# Notebook: a minibinder against the TrpR-like protein YerC/YecD

Target, bacterial TrpR-like protein YerC/YecD (possibly one domain of it): MAESVTEPRVGGPEDVMALCEALLTLRDGEEMRRFLRDLTTPGEMQALAERWRVARLLAEGEKSYREISADTGVSTTTVTRVARFLTQEEHQGYRLVLDRLKEQG

Binder at the outset, an 81-residue minibinder: GPEEDWDNPSEEEVLDDMQEIMAALLKSVAKSGDKKRSIKRLKIFIEDVKNMKAEASPEIAAIYKSMIAELKRALRKVQAQ

## The site

Structures and binding effects alike were computed with a prediction model; nothing here was measured in a laboratory.

The target surface was mostly helical and rich in arginine. R51, R66, R81 and R84 supplied positive charge, V82, A83 and F85 a nonpolar patch, and Y65 and Y94 aromatic rings. Loops added S64, Q88 and two acids, E62 and E89.

The binder met this surface with an N-terminal loop and two helices. In the loop, W6 lay against target R51, T78, R81, V82 and F85, while P9 touched T77 and R81. On helix 1, D17 formed salt bridges with target R81 and R84, M18 sat against Y65 and T80, I21 covered A83 and R84, and K27 paired with E89. On helix 2, K40 paired with target E62, I44 touched E62 and S64, D48 hydrogen-bonded to the backbone of Y65, and N51 lay on R66.

## Design 1: K to D at position 31

The edit replaced a base with an acid near the end of binder helix 1. Predicted binding was essentially unchanged, and the running best stayed as it was. K31 had been only marginally near target E89, and D31 made no lasting contact. The neighboring K27 salt bridge with E89 also disappeared, which suggests that this charge pair contributed little to the prediction.

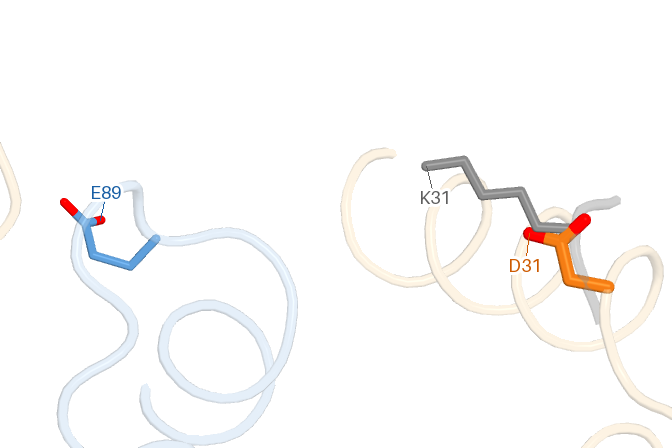
Close-up of K to D at position 31, with the old side chain in gray, the new one in orange and target residue E89 in blue. Dashes in these pictures mark polar contacts in a single prediction; some don't hold up in repeat predictions, and the text doesn't count them.

## Design 2: W to E at position 6 and I to E at position 44

These edits put acids in the binder's loop and on its helix 2. Predicted binding was sharply reduced, so neither was kept. W6 had covered target R51, T78, R81, V82 and F85; I44 had rested on E62 and S64. The model no longer settled on a reliable arrangement, so the new contacts could not be read. A likely reason is the loss of two nonpolar side chains at once, but the pair leaves their shares unknown.

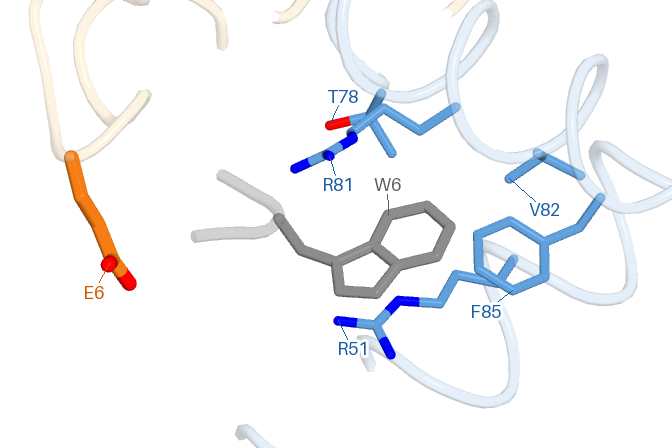
Close-up of W to E at position 6, laid onto the earlier design's pose, with target residues R51, T78, R81, V82 and F85.

## Design 3: E to V at position 20

This edit exchanged an acid on binder helix 1 for a small nonpolar residue. Predicted binding was improved, and V20 was carried forward. Both side chains lay against target R84, and E20 had shown no salt bridge there despite its opposite charge. With V20 in place, the nearby binder D16 formed one with R84. Perhaps an uncharged residue suited position 20 better, leaving the arginine's charge to the neighboring acids.

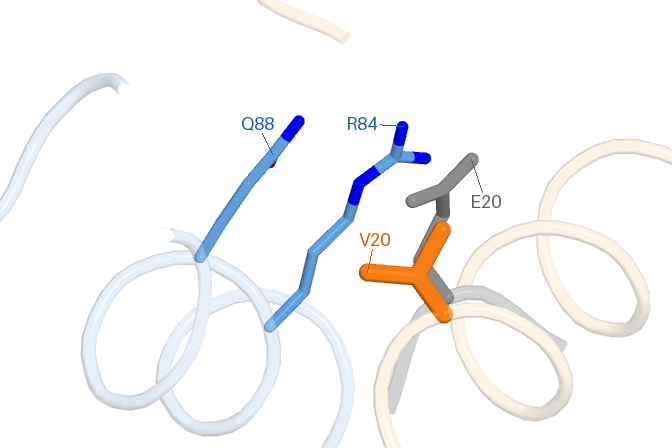
Close-up of E to V at position 20, with target residues R84 and Q88.

## Design 4: E to D at position 3

Here one acid replaced another, slightly shorter one in the binder's N-terminal loop. There was no real change in predicted binding, and the running best stood. Neither E3 nor D3 held a lasting contact with the target. With charge preserved and no partner to lose, a neutral result was unsurprising.

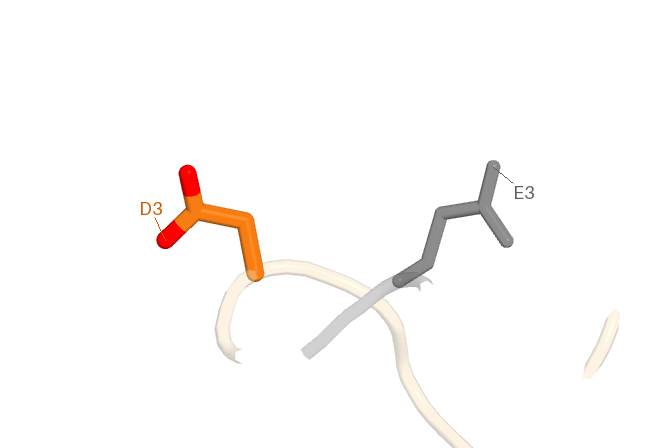
Close-up of E to D at position 3, with the old binder laid onto the new pose and no target residue close enough to be drawn.

## Design 5: D to L at position 48

The edit put a nonpolar residue on binder helix 2 where an acid had been. Predicted binding was greatly reduced, and D48 was retained. D48 had touched target S64 and Y65 and hydrogen-bonded to the Y65 backbone; L48 touched only Y65. Elsewhere, the binder lost the D16 salt bridge with R84, the M18 contact with Y65 and the N51 hydrogen bond to R66. The probable cause is that leucine's side chain cannot hydrogen-bond, leaving the Y65 backbone without its partner.

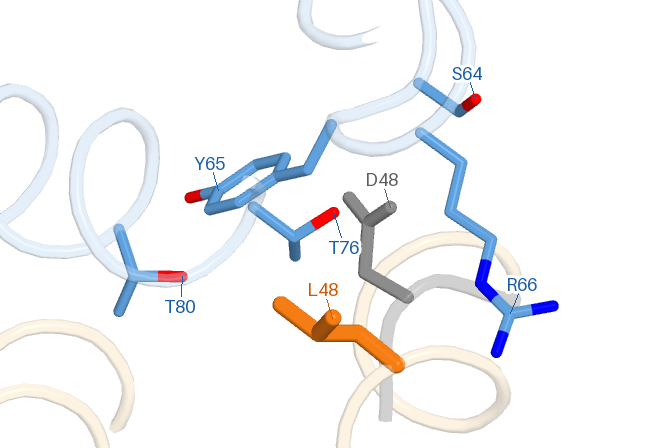
Close-up of D to L at position 48, with target residues S64, Y65, R66, T76 and T80.

## Design 6: W to Y at position 6 and D to N at position 48

One edit swapped aromatic residues in the binder's loop; the other removed a charge from helix 2 but kept a polar side chain. Together they improved predicted binding, and both were carried forward. Y6 covered target R51, T78, R81, V82 and F85, much as W6 had, and added a hydrogen bond to Y94. N48 kept the contacts with S64 and Y65, including the hydrogen bond to the Y65 backbone. Binder D7 also gained a hydrogen bond to T78. Tyrosine's ability to combine aromatic packing with hydrogen bonding may have helped, but the two edits were not separated.

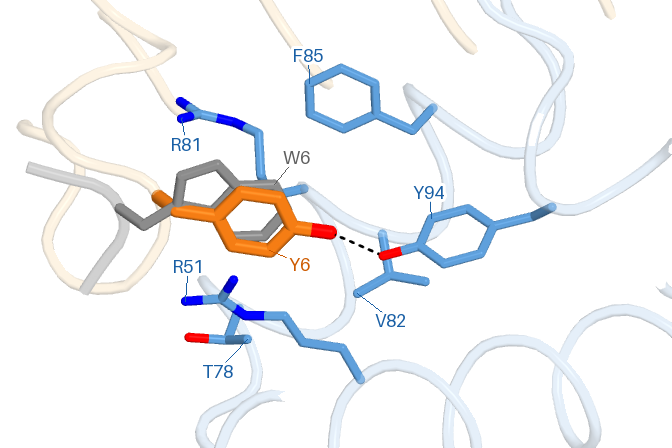
Close-up of W to Y at position 6, with target residues R51, T78, R81, V82, F85 and Y94.

## Design 7: V to T at position 49 and N to D at position 51

Both edits fell on binder helix 2. Predicted binding came out about level, and the running best was kept. Position 49 had no lasting target contact before or after. At position 51, N had hydrogen-bonded to target R66 and lain against it, whereas D formed a salt bridge with it. Either side chain could engage the arginine, which may be why the exchange brought no net gain.

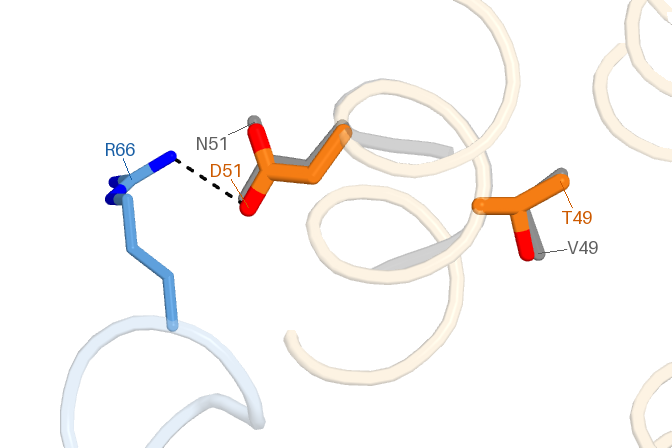
Close-up of N to D at position 51 and V to T at position 49, with target residue R66.

## Design 8: P to R at position 9

This edit brought a long, positively charged side chain into the binder's loop. Predicted binding was unchanged within the model's resolution, and P9 stayed. R9 kept the contact with target T77 and reached R81, but its charge sat close to the like charges of R81 and R84. Binder D7 gave up its salt bridge with R51 and gained a hydrogen bond to S75. Added contact and charge repulsion may have offset each other.

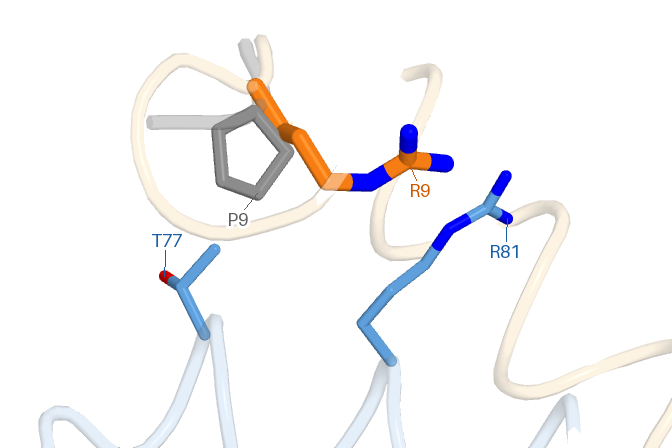
Close-up of P to R at position 9, with target residues T77 and R81.

## Design 9: E to G at position 3 and P to M at position 9

Two loop edits were made together, one removing a side chain and the other adding a flexible nonpolar one. Predicted binding was again about the same, and neither was adopted. E3 had been only marginally near target R81, and G3 had no lasting contact. M9 touched both T77 and R81, but binder Y6 lost its contacts with V82 and F85 and its hydrogen bond to Y94. Gains at position 9 may have balanced losses at position 6.

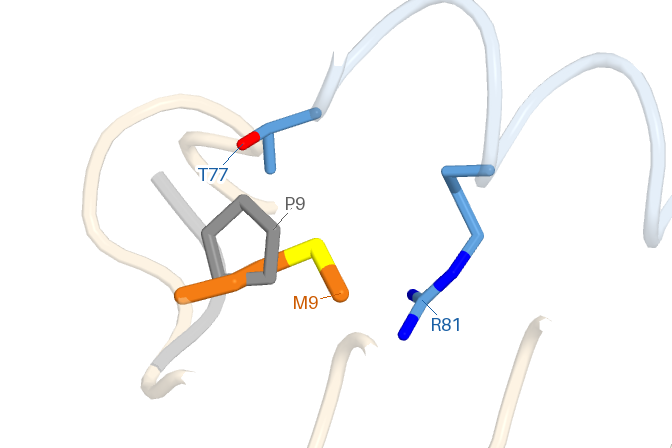
Close-up of P to M at position 9, with target residues T77 and R81.

## Design 10: V to Q at position 20 and N to D at position 51

One polar edit was made on each binder helix. Predicted binding did not move appreciably, and the running best remained. V20 had rested on target R84 and Q88; Q20 kept R84 and hydrogen-bonded to Q88. D51 exchanged the hydrogen bond with R66 for a salt bridge, and binder E47 formed another with the same arginine. The D16 salt bridge with R84 was lost, so new polar contacts may simply have replaced old ones.

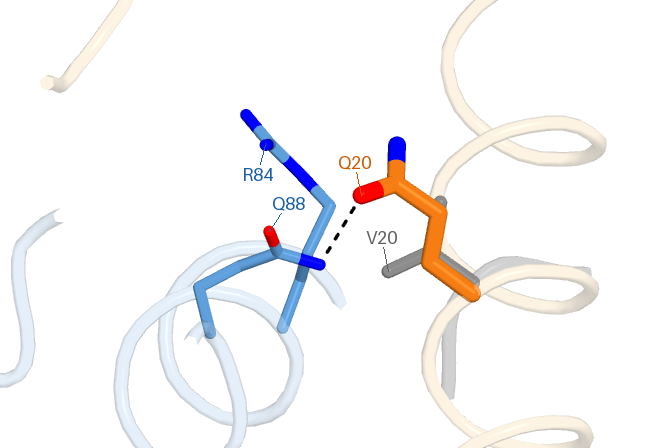
Close-up of V to Q at position 20, with target residues R84 and Q88.

## Design 11: K to E at position 27 and N to L at position 48

The first edit reversed a charge on binder helix 1; the second put a nonpolar residue on helix 2. Predicted binding was sharply reduced, and both were dropped. K27 had paired with target E89, whereas E27 placed a like charge near it. L48 kept Y65 but lost S64 and the hydrogen bond to the Y65 backbone. Charge repulsion and the missing hydrogen bond are both plausible causes, and this pair cannot apportion them.

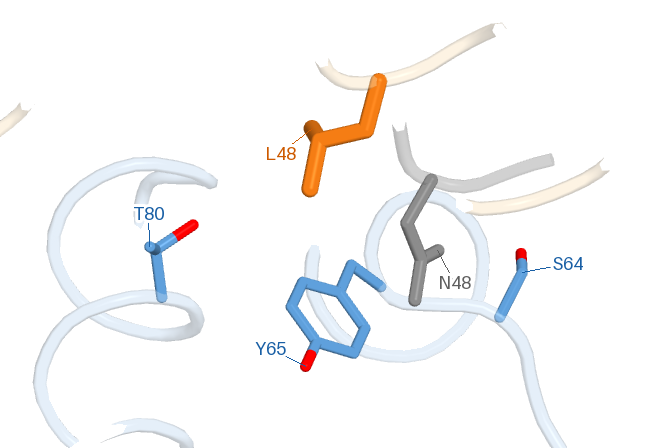
Close-up of N to L at position 48, with target residues S64, Y65 and T80.

## Design 12: M to F at position 18 and I to A at position 44

A nonpolar residue became aromatic on binder helix 1, and another was cut short on helix 2. Predicted binding was reduced, and the running best was retained. F18 still met target Y65 and T80, as M18 had. A44 lost the contact with E62, while binder E47 and N48 lost theirs with S64. The smaller side chain at 44 may have loosened this edge, though the effect of F18 was not isolated.

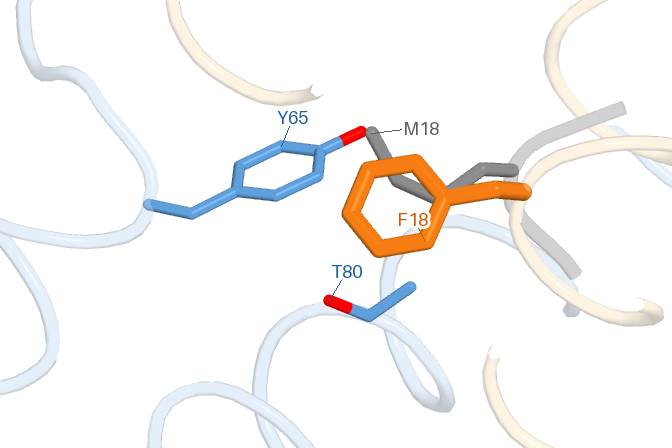
Close-up of M to F at position 18, with target residues Y65 and T80.

## Design 13: E to G at position 3

This edit tested the loss of the loop side chain alone. Predicted binding held steady, and E3 stayed. Both residues were only marginally near target R81, while binder P9 gained a contact with that arginine. Position 3 probably lay too far out for its charge to matter much.

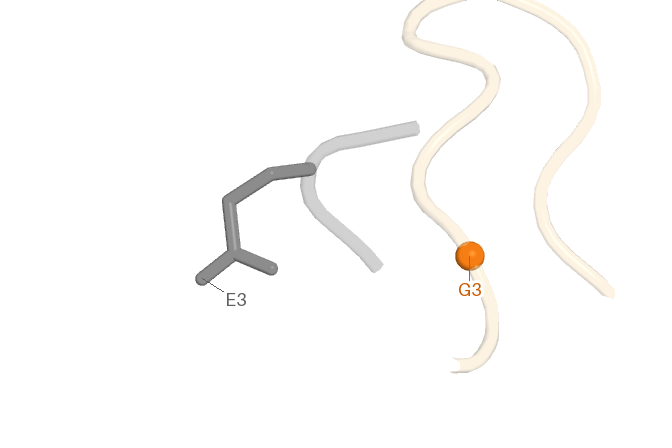
Close-up of E to G at position 3, with the old binder laid onto the new pose and no target residue close enough to be drawn.

## Design 14: P to M at position 9

Here methionine entered the binder's loop by itself. The result was no meaningful change in predicted binding, so P9 remained. M9 held target T77 and added R81, while Y6 lost V82, F85 and its hydrogen bond to Y94. The larger side chain may have gained contact at its neighbor's expense.

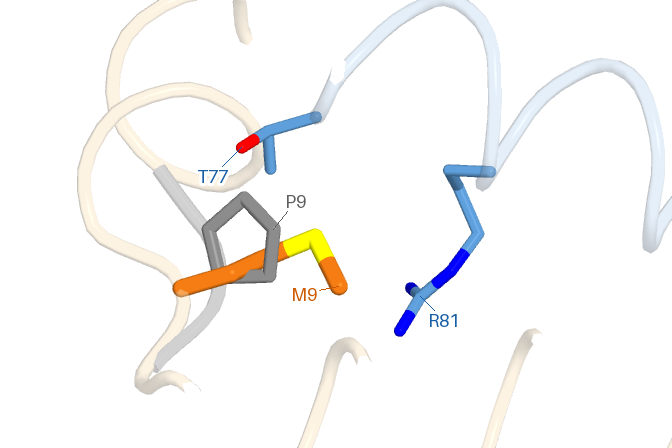
Close-up of P to M at position 9, with target residues T77 and R81.

## Design 15: I to L at position 21 and F to L at position 45

Each binder helix received a leucine. Predicted binding was greatly reduced, and neither edit was kept. L21 held target A83 and R84 and also reached Y65 and T87; position 45 stayed marginally near Y65. Binder I44 lost E62, and E47 and N48 lost S64. These modest losses do not fully explain so large a drop, and the pair leaves its source open.

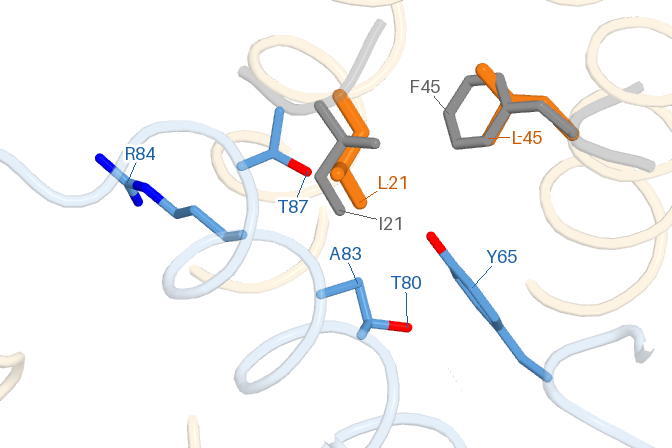
Close-up of I to L at position 21 and F to L at position 45, with target residues Y65, T80, A83, R84 and T87.

## Design 16: E to N at position 13

The edit removed a negative charge from binder helix 1. Predicted binding was essentially unaltered, and E13 was retained. Both side chains were only marginally near target R81, although P9 gained a contact with it. The acid at 13 was probably too weakly engaged for its charge to count.

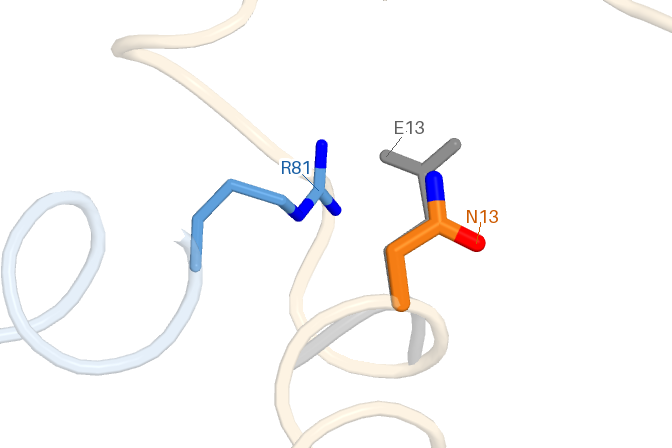
Close-up of E to N at position 13, with target residue R81.

## Design 17: V to Q at position 20

This edit placed a polar, uncharged residue on binder helix 1. Predicted binding was unchanged, and V20 stayed. Q20 kept the contacts with target R84 and Q88, and P9 gained R81, but D16 lost its salt bridge with R84. That salt bridge therefore seems not to have been decisive by itself.

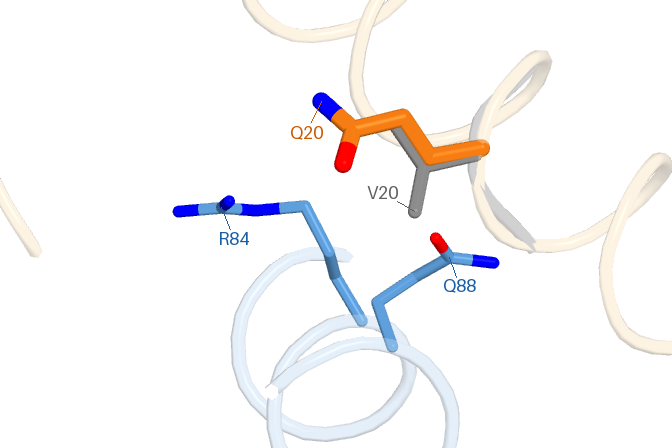
Close-up of V to Q at position 20, with target residues R84 and Q88.

## Design 18: P to I at position 9 and I to L at position 21

One nonpolar edit was made in the binder's loop and one on helix 1. Predicted binding remained about equal, and the running best stood. I9 kept target T77 and added R81, while L21 held A83 and R84 just as I21 had. Binder D7 lost its salt bridge with R51 and hydrogen bond to T78. Because L21 was tolerated here, suspicion for the drop in design 15 shifts toward L45, without proving it.

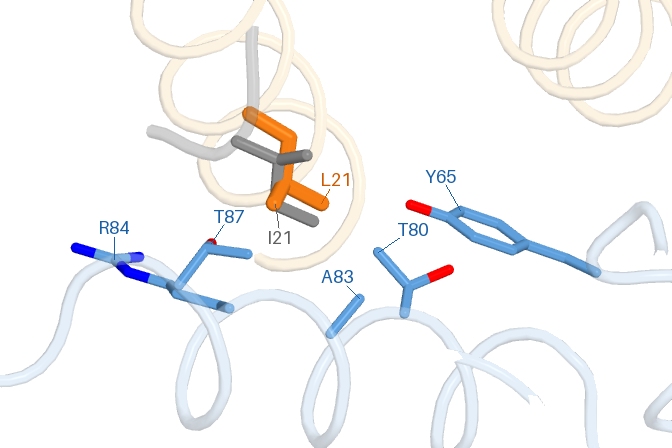
Close-up of I to L at position 21, with target residues Y65, T80, A83, R84 and T87.

## Design 19: V to I at position 20

The edit made a nonpolar side chain on binder helix 1 slightly larger. Predicted binding was unchanged, and V20 was kept. I20 still rested on target R84 and Q88, but the D16 salt bridge with R84 was lost again. The similar size and character of the two residues fit the neutral result.

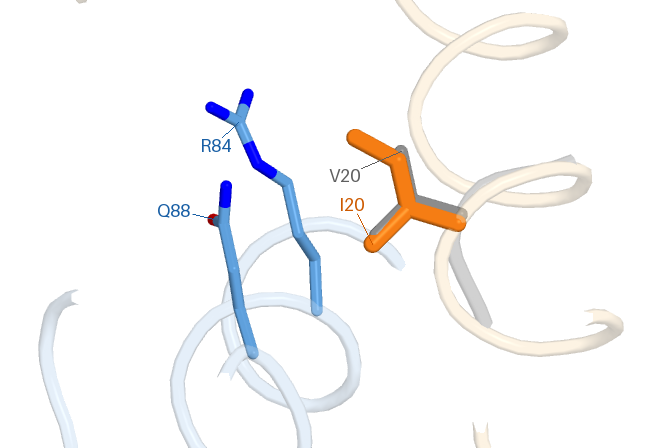
Close-up of V to I at position 20, with target residues R84 and Q88.

## The best design

The best design was the one reached in design 6, carrying Y6, V20 and N48. Its predicted binding was far better than that of the original binder, and the model was confident of its interface.

Final binder: GPEEDYDNPSEEEVLDDMQVIMAALLKSVAKSGDKKRSIKRLKIFIENVKNMKAEASPEIAAIYKSMIAELKRALRKVQAQ

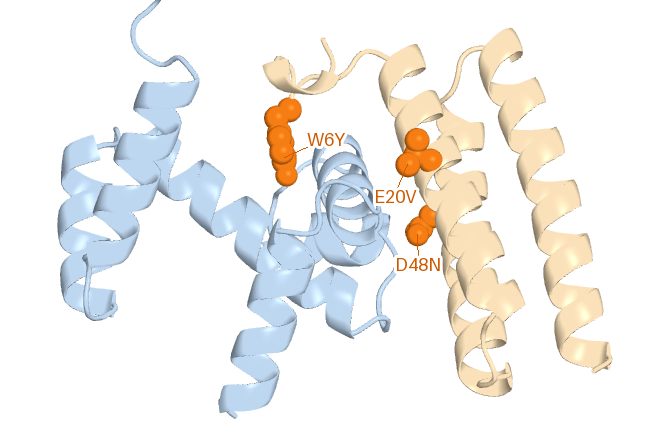
The whole final complex, with the target in pale blue, the binder in pale orange and the side chains that differ from the start shown as orange spheres.

## What this target wants from a binder

The predictions favored a polar, hydrogen-bonding side chain at binder position 48, facing the backbone of target Y65. D and N both made that bond, and N was part of the best design. Leucine there went with a large drop both alone and alongside K27E, making it the clearest choice to avoid.

At position 6, they favored an aromatic residue over the patch formed by target R51, R81, V82 and F85. Y was carried forward, though its gain was shared with N48; E failed only in company with I44E.

Position 20, beside target R84 and Q88, favored an uncharged side chain: V improved on E, and Q and I matched V. Nearby, D17 and D16 supplied acids for the arginines, although losing the D16 salt bridge did not always lower predicted binding. Position 51 accepted N or D opposite target R66.

Position 44 appeared to favor a sizeable nonpolar residue, since both E and A accompanied losses, but neither was tested alone. F45 also seemed worth keeping, with the same doubt. K27 suited target E89, yet losing that salt bridge in design 1 cost nothing visible, so the case against an acid there remains tentative.

Positions 3, 9 and 13 tolerated every edit tried, which suggests that new designs would gain more from attention to positions 6, 20 and 48.